Tuning a nanobody against a DUF1488 protein

The target is a DUF1488 domain-containing protein from Burkholderiaceae, and the sequence used here may be just one domain of it. The binding site combines short helical stretches with two loop regions, one running out to the end of the chain.

Target sequence: MNIIFPCLDDVSFEDGHAVFDAIVDGESVSCLVTESALSAASRVDHIIPKRDAFSIGQSTIFEAITRLIRTTPGVSVVLTWADLPIPSGLFS

Starting nanobody, 118 residues: EVQLVESGGGLVQPGRSLTLSCAASGFTSETDLFGWYRQAPGKQRELVAAILLGVKAYADSVKGRFTISRDNAKNSIYLQMNSLRPEDTALYYCARSSHYTPSSDMVWGQGTQVTVSS

Computed backbone of the complex, before any changes:
Amino acid sequence: MNIIFPCLDDVSFEDGHAVFDAIVDGESVSCLVTESALSAASRVDHIIPKRDAFSIGQSTIFEAITRLIRTTPGVSVVLTWADLPIPSGLFS
Amino acid sequence: EVQLVESGGGLVQPGRSLTLSCAASGFTSETDLFGWYRQAPGKQRELVAAILLGVKAYADSVKGRFTISRDNAKNSIYLQMNSLRPEDTALYYCARSSHYTPSSDMVWGQGTQVTVSS
């Protein structure tokens, strides 16, 4: 499975969400990263600009989306904080 | 510094409802992750429910019966527990995770006891 993510400049920020397309084996998959996922992935304890949050948390976001695509194939993905590893062990 | 105080626990019959409250004092951020945990005697503490920016998550054992909520204006976190079962008997703790900073410290309340018995 070959997954291509866009560069940051091709990510749209709408109503507190990050929106972009990933290319999965040549097919477009619509990705929505919720404000909760941006906050959790950035690990910043206050609201910051969503582009900055995405930039800080980019590797965590793309790894989580990759996992969702591999386990739940479809035309779209929605990422929330609950789809991310929680460093404090809150769910452990 | 934030402090958490739980309330609303008690003795109830199976099938009844109970609302737990967690009052936070001090500064909290809208980006804080709040959770409810429970610990029964002789068992490990387990996460029951958590909330971040209005998005809620639940343990499988309580899905459809329990609801977490946060009221930022009252600086409070709630757990609505419906259709209570004897296996829900536990000491319930409110917790705030500081995972948004490079800190491993969680803040815990003292707990409130819930007992479900005929």

Residues are numbered sequentially along each chain, with no antibody numbering scheme. The target offers a hydrophobic patch around Trp81, Leu90 and Phe91, and a more polar loop from Arg43 to Ile47. Of the nanobody's three binding loops, CDR2 starts out against target Trp81, while CDR1 and CDR3 both reach the polar loop. All structures and binding effects here are computed, not measured, and may be mistaken.

Each trial mutates the best design so far, initially the starting nanobody.

What does p.Ser98Val + p.Met106Arg do in CDR3?

Prediction: The modelled interaction gets weaker. Binder Ser98 has no lasting contact beforehand, and Met106 only grazes target Leu90. The variant cannot be placed on the target reliably, so the contacts leave the loss unexplained.

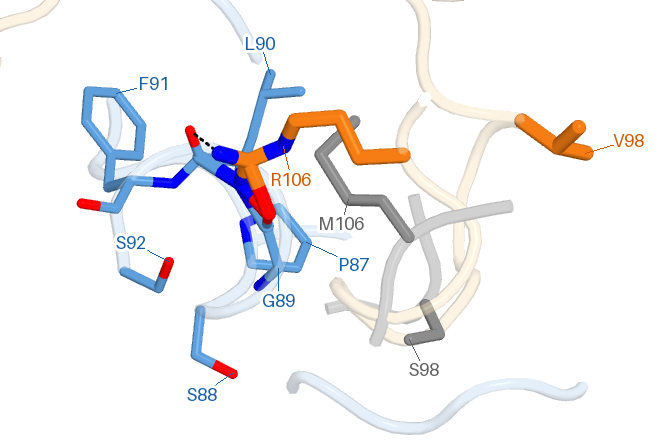
The mutations p.Ser98Val + p.Met106Arg near target Pro87 to Ser92, with old side chains gray, new ones orange and target residues blue. Each close-up shows one of several predicted models, with close polar atoms joined by dashes; only those that persist from model to model count as bonds in the text.

How does p.Thr31Asn + p.Tyr100Leu fare?

Prediction: Predicted binding is greatly reduced. In CDR1, Thr31 hydrogen-bonds to the backbone of target Asp45, while Tyr100 in CDR3 lies against target Arg43, Val44 and Asp45. No dependable pose emerges, perhaps because two holds on the same loop change at once.

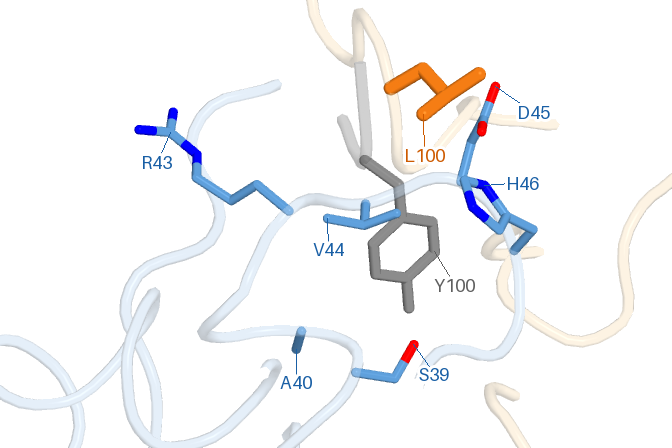
The p.Tyr100Leu mutation beside target Arg43, Val44 and Asp45.

What about p.Glu30Tyr + p.Ile51Leu?

Prediction: The modelled interface deteriorates sharply. Binder Glu30 rests on target Ile47, and Ile51 in CDR2 just brushes target Trp81. Either the aromatic ring or the differently branched leucine might disturb its loop, but the variant's placement is too uncertain to tell.

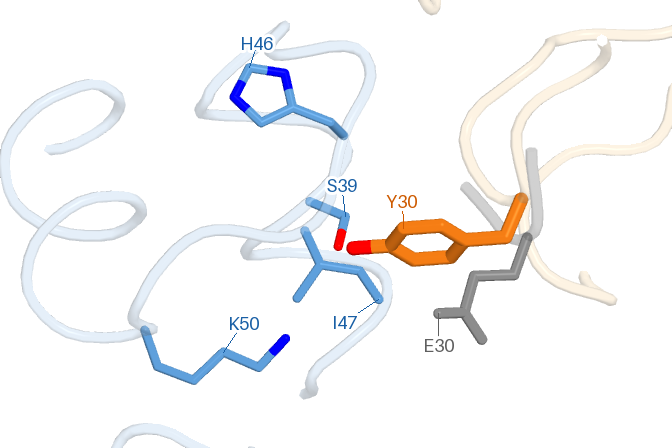
The p.Glu30Tyr mutation with target His46, Ile47 and Lys50.

What happens when CDR1 receives p.Ser29Ile + p.Glu30Ser?

Prediction: The pair is predicted to diminish binding greatly. Binder Ser29 hydrogen-bonds to the backbone of target Asp45. Isoleucine has no hydroxyl, and a short serine at position 30 may not reach target Ile47. Without a trustworthy pose, both explanations remain inferences.

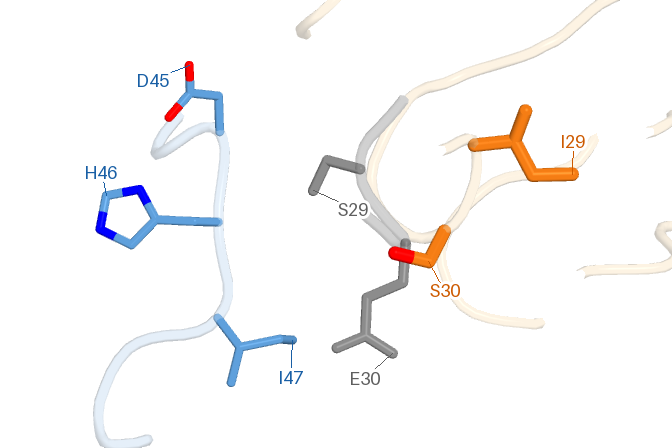
The mutations p.Ser29Ile + p.Glu30Ser beside target Asp45, His46 and Ile47.

How does CDR3 respond to p.His99Ser + p.Asp105Ala?

Prediction: This variant is far inferior by the score. Binder His99 leans on target Pro87, whereas binder Asp105 has no regular partner on the target. Losing the ring contact or altering the loop's shape could be responsible, and no clear binding arrangement emerges.

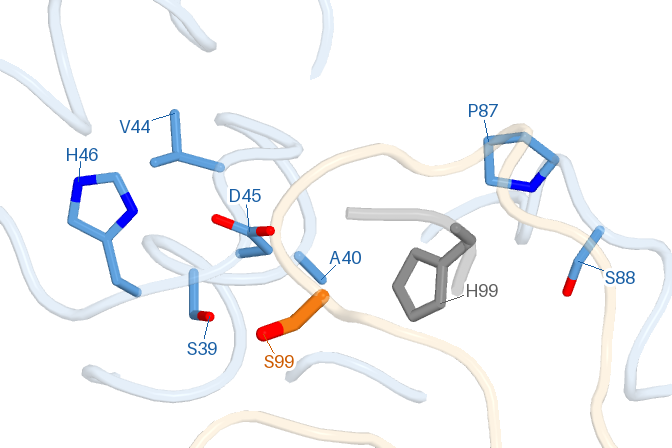
The p.His99Ser mutation with target Val44, Asp45 and Pro87.

What follows from p.Ala50Trp + p.Ala57Lys in CDR2?

Prediction: The modelled interaction gets much weaker. Both alanines sit against target Trp81, and binder Ala57 also meets target Phe91. The variant has no reliable pose. A bulky ring and a long, charged chain plausibly fit poorly where methyl groups meet an aromatic surface.

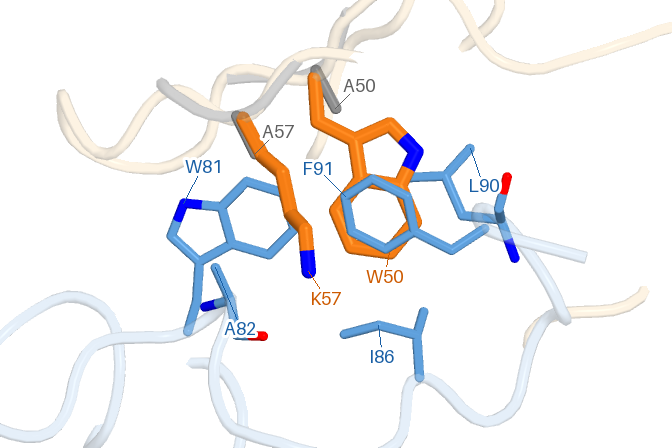
The mutations p.Ala50Trp + p.Ala57Lys near target Trp81, Leu90 and Phe91.

And p.Leu33Tyr + p.Tyr100Asn?

Prediction: Predicted binding is sharply reduced. Binder Leu33 nestles against target Trp81 and Leu90, where tyrosine may be too large. Asparagine at position 100 offers the target's polar loop less surface than tyrosine does. The new contacts cannot be assigned with confidence.

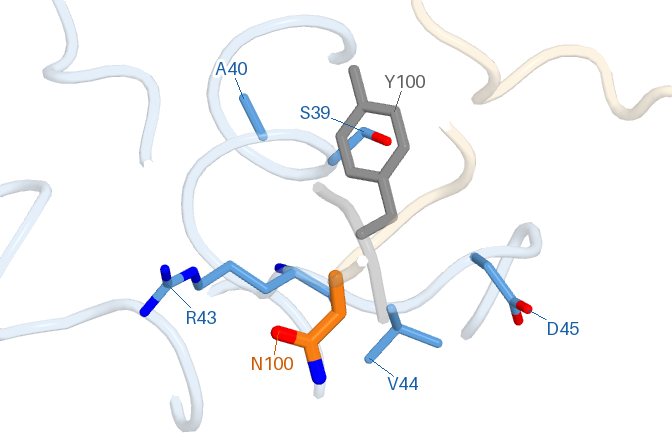
The p.Tyr100Asn mutation next to target Arg43, Val44 and Asp45.

What is the effect of p.Lys56Ala + p.His99Asn?

Prediction: The modelled interface improves greatly, and this becomes the best design so far. Where His99 touched target Pro87, Asn99 hydrogen-bonds to the side chain of target Ser39 and the backbones of Ser39 and Val44. Its compact amide can both donate and accept hydrogen bonds, which seems to suit this spot.

Meanwhile, binder Tyr100 shifts from the polar loop to target Trp81 and Leu84, bonding to the Leu84 backbone. In CDR2, Ala56 gives up only a glancing contact with target Trp81. The CDR3 rearrangement looks the likelier cause, but neither mutation is tested alone.

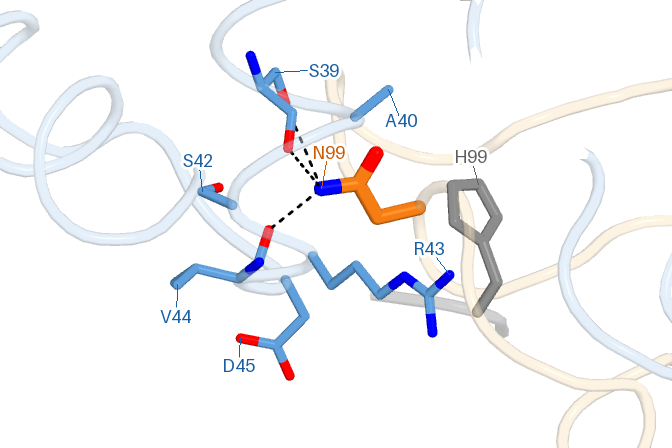
The p.His99Asn mutation among target Ser39, Arg43 and Val44.

Further along CDR3, what does p.Thr101Leu + p.Pro102Met do?

Prediction: Predicted binding is reduced. Leu101 keeps threonine's contact with target Arg43 and adds Pro87, but Met102 loses proline's contact with that same Pro87. Binder Asn99 also loses its hydrogen bonds. Proline restricts the backbone, so the original pair may help hold Asn99 in position.

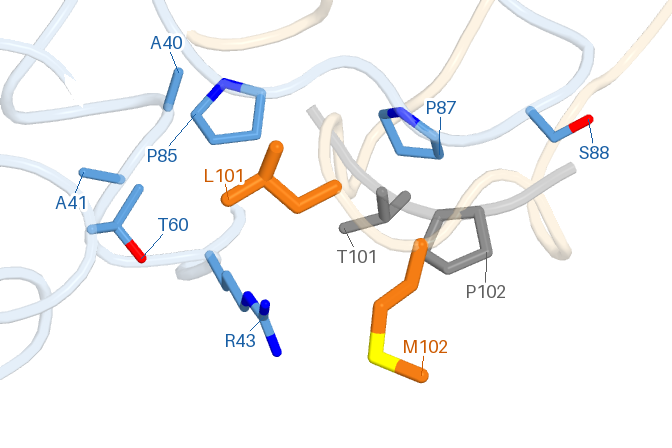
The mutations p.Thr101Leu + p.Pro102Met near target Arg43, Pro85 and Pro87.

How does p.Ser98Val fare alone?

Prediction: The modelled interaction gets stronger, and the mutation is kept. Serine hardly reaches target Asp45, while valine settles against it. Binder Tyr100 gains a backbone hydrogen bond to target Arg43, and binder Ser103 bonds to the backbone of target Gly89. The branched side chain may steady CDR3 in its present arrangement. Its earlier loss came with another mutation and before Asn99 was in place.

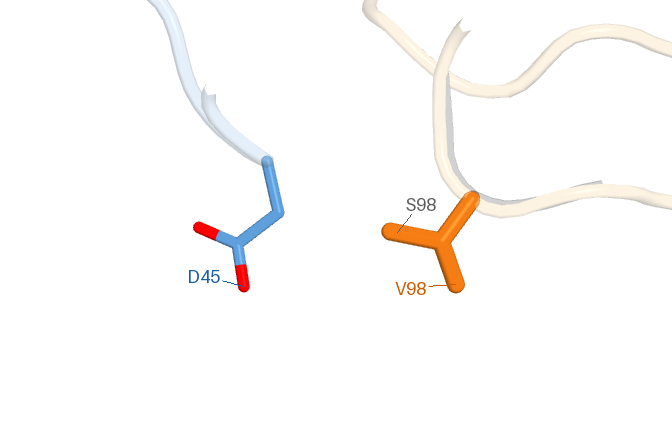
The p.Ser98Val mutation beside target Asp45.

What does p.Thr31Asn do by itself?

Prediction: It is predicted to diminish binding. Binder Thr31 hydrogen-bonds to the backbones of target Asp45 and His46 and lies against His46 and Ile47. Asparagine retains only the Ile47 contact, and binder Ser29 loses its bond to target Asp45. New contacts near the target's tail apparently do not compensate. Both side chains are polar, so threonine's geometry probably matters.

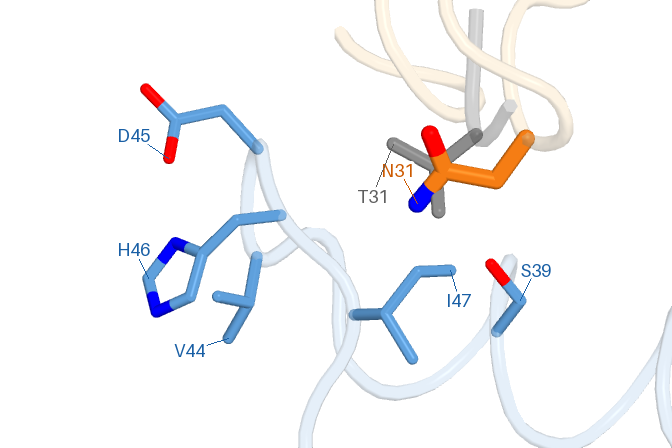
The p.Thr31Asn mutation with target Asp45, His46 and Ile47.

What about the combination p.Thr31Asn + p.Tyr100Gly?

Prediction: The modelled interface deteriorates severely. Binder Tyr100 now sits among target Ala40, Trp81, Leu84, Pro85, Pro87, Leu90 and Phe91, bonding to the Leu84 and Pro85 backbones. Glycine removes that whole side chain, and no convincing pose remains. The drop exceeds that of p.Thr31Asn alone, which points to tyrosine as an anchor.

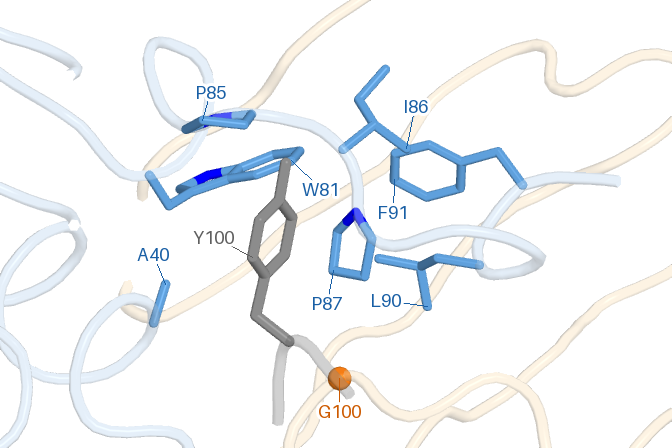
The p.Tyr100Gly mutation among target Ala40, Trp81, Pro87 and Leu90.

Where does p.Leu33Val + p.Ser103Phe lead?

Prediction: The variant is far inferior by the score. Binder Leu33 reaches target Trp81, Leu90 and Phe91, but the shorter valine keeps none of these contacts. Phe103 loses serine's hydrogen bond to target Gly89 and finds no replacement. Lost hydrophobic packing is a plausible cause, though the two effects cannot be separated.

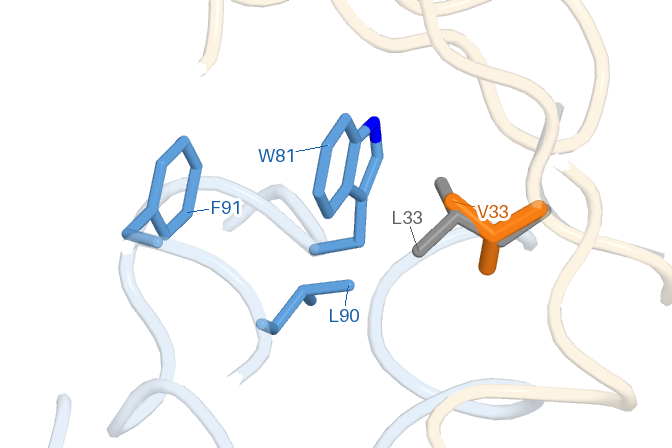
The p.Leu33Val mutation facing target Trp81, Leu90 and Phe91.

What happens with p.Glu30Gln + p.Met106Arg?

Prediction: The pair is predicted to boost binding, and both mutations carry forward. Neutral Gln30 rests on target Ile47, which glutamate only skims in the preceding design. Arg106 trades methionine's packing against target Leu90 for hydrogen bonds to the Leu90 and Ser92 backbones, a natural role for a long side chain rich in donors.

Binder Ser103 loses its bond to target Gly89, so that bond appears dispensable. Either mutation could supply the gain, and the earlier loss with Arg106 suggests that its value depends on the surrounding sequence.

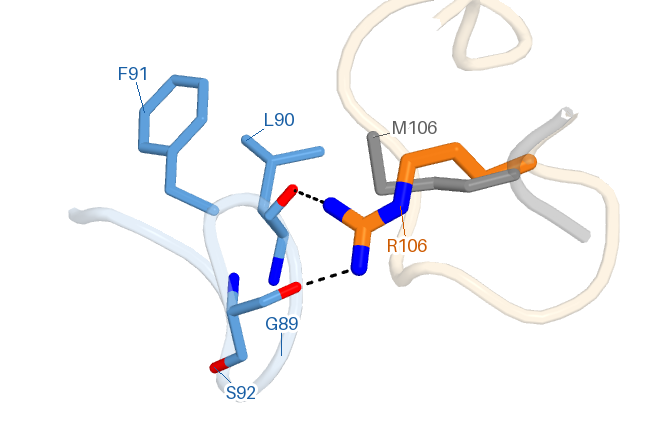
The p.Met106Arg mutation alongside target Gly89 to Ser92.

How does p.Asn99Trp + p.Thr101Trp change things?

Prediction: The modelled interaction gets much weaker. Trp99 abandons asparagine's bonds to target Ser39 and Val44, instead bonding to the Ala40 backbone and touching Trp81, Ile86 and Pro87. Binder Tyr100 loses target Trp81, possibly because the new ring competes for that space. Trp101 also gives up threonine's contact with target Arg43.

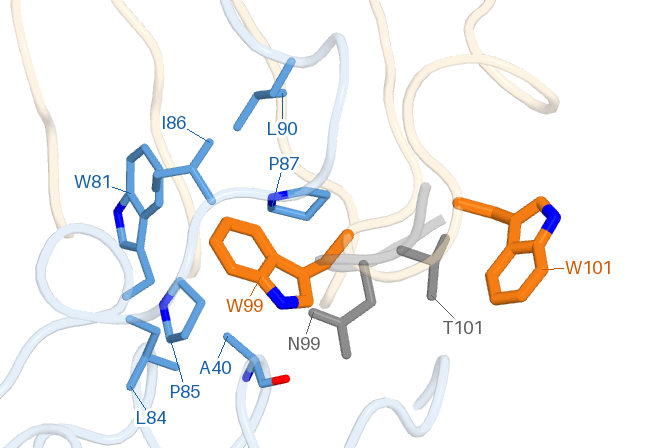
The mutations p.Asn99Trp + p.Thr101Trp near target Ala40, Trp81, Ile86 and Pro87.

What comes of p.Leu53Ser + p.Tyr100Arg?

Prediction: Predicted binding is greatly reduced. Leu53 in CDR2 covers target Glu35 and Ser36 on a helix, and serine offers less surface. Arginine puts a charge where the binder's tyrosine fills a largely hydrophobic pocket. Both could hurt, but the variant's position is too uncertain to confirm either.

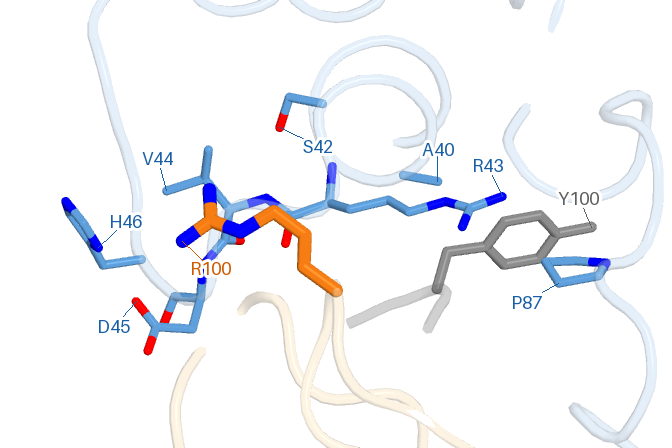
The p.Tyr100Arg mutation with target Ala40, Arg43, Asp45 and Pro87.

What does p.Gln30Trp do in CDR1?

Prediction: The modelled interface deteriorates sharply. Glutamine's contact with target Ile47 disappears, and tryptophan finds no stable partner. Binder Val98 also comes away from target Asp45. A slender, flexible side chain seems to fit here better than a large ring, consistent with the earlier pair containing Tyr30.

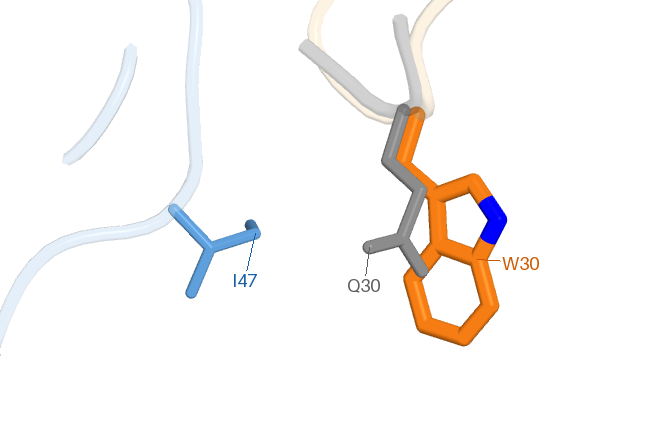
The p.Gln30Trp mutation beside target Ile47.

The best design overall carries p.Glu30Gln + p.Lys56Ala + p.Ser98Val + p.His99Asn + p.Met106Arg. Its predicted binding is greatly improved over the start, and its interface is modelled with confidence.

Final sequence: EVQLVESGGGLVQPGRSLTLSCAASGFTSQTDLFGWYRQAPGKQRELVAAILLGVAAYADSVKGRFTISRDNAKNSIYLQMNSLRPEDTALYYCARSVNYTPSSDRVWGQGTQVTVSS

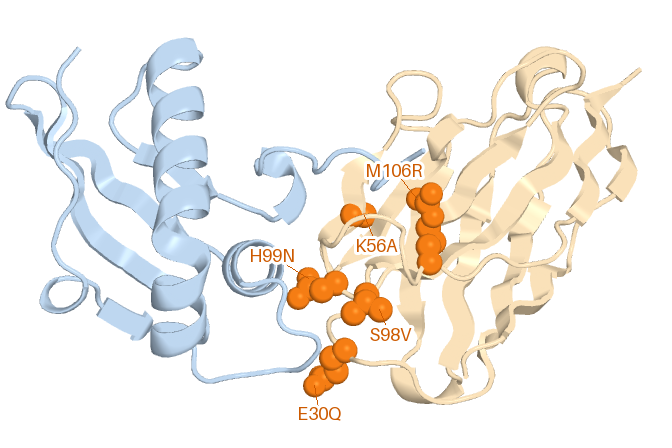
The whole final complex, with the target pale blue, the binder pale orange and side chains that differ from the start as orange spheres.

The predictions favor a binder that covers the target's hydrophobic patch and hydrogen-bonds to the exposed backbone around it. At the center, binder Tyr100 supplies an aromatic ring with a polar tip, and binder Leu33 has the reach to meet target Trp81, Leu90 and Phe91. In CDR2, small Ala50 and Ala57 join aliphatic Leu52 and Val55 around target Trp81, while framework Tyr37 and Leu47 cover target Phe91.

Along the target's polar loop and adjoining helix, the predictions favor compact hydrogen-bonding side chains: binder Ser29, Thr31 and Asn99, supported by packing from Gln30 and Val98. In that setting, binder Arg106 suits the backbone of the target's tail. The changes to avoid are large rings at binder positions 30 and 99, bulk at 50 and 57, and replacement of Thr31, Leu33, Tyr100 or the Thr101 and Pro102 pair. Much of this rests on paired mutations, so the evidence is most direct for positions 30, 31, 98 and 100.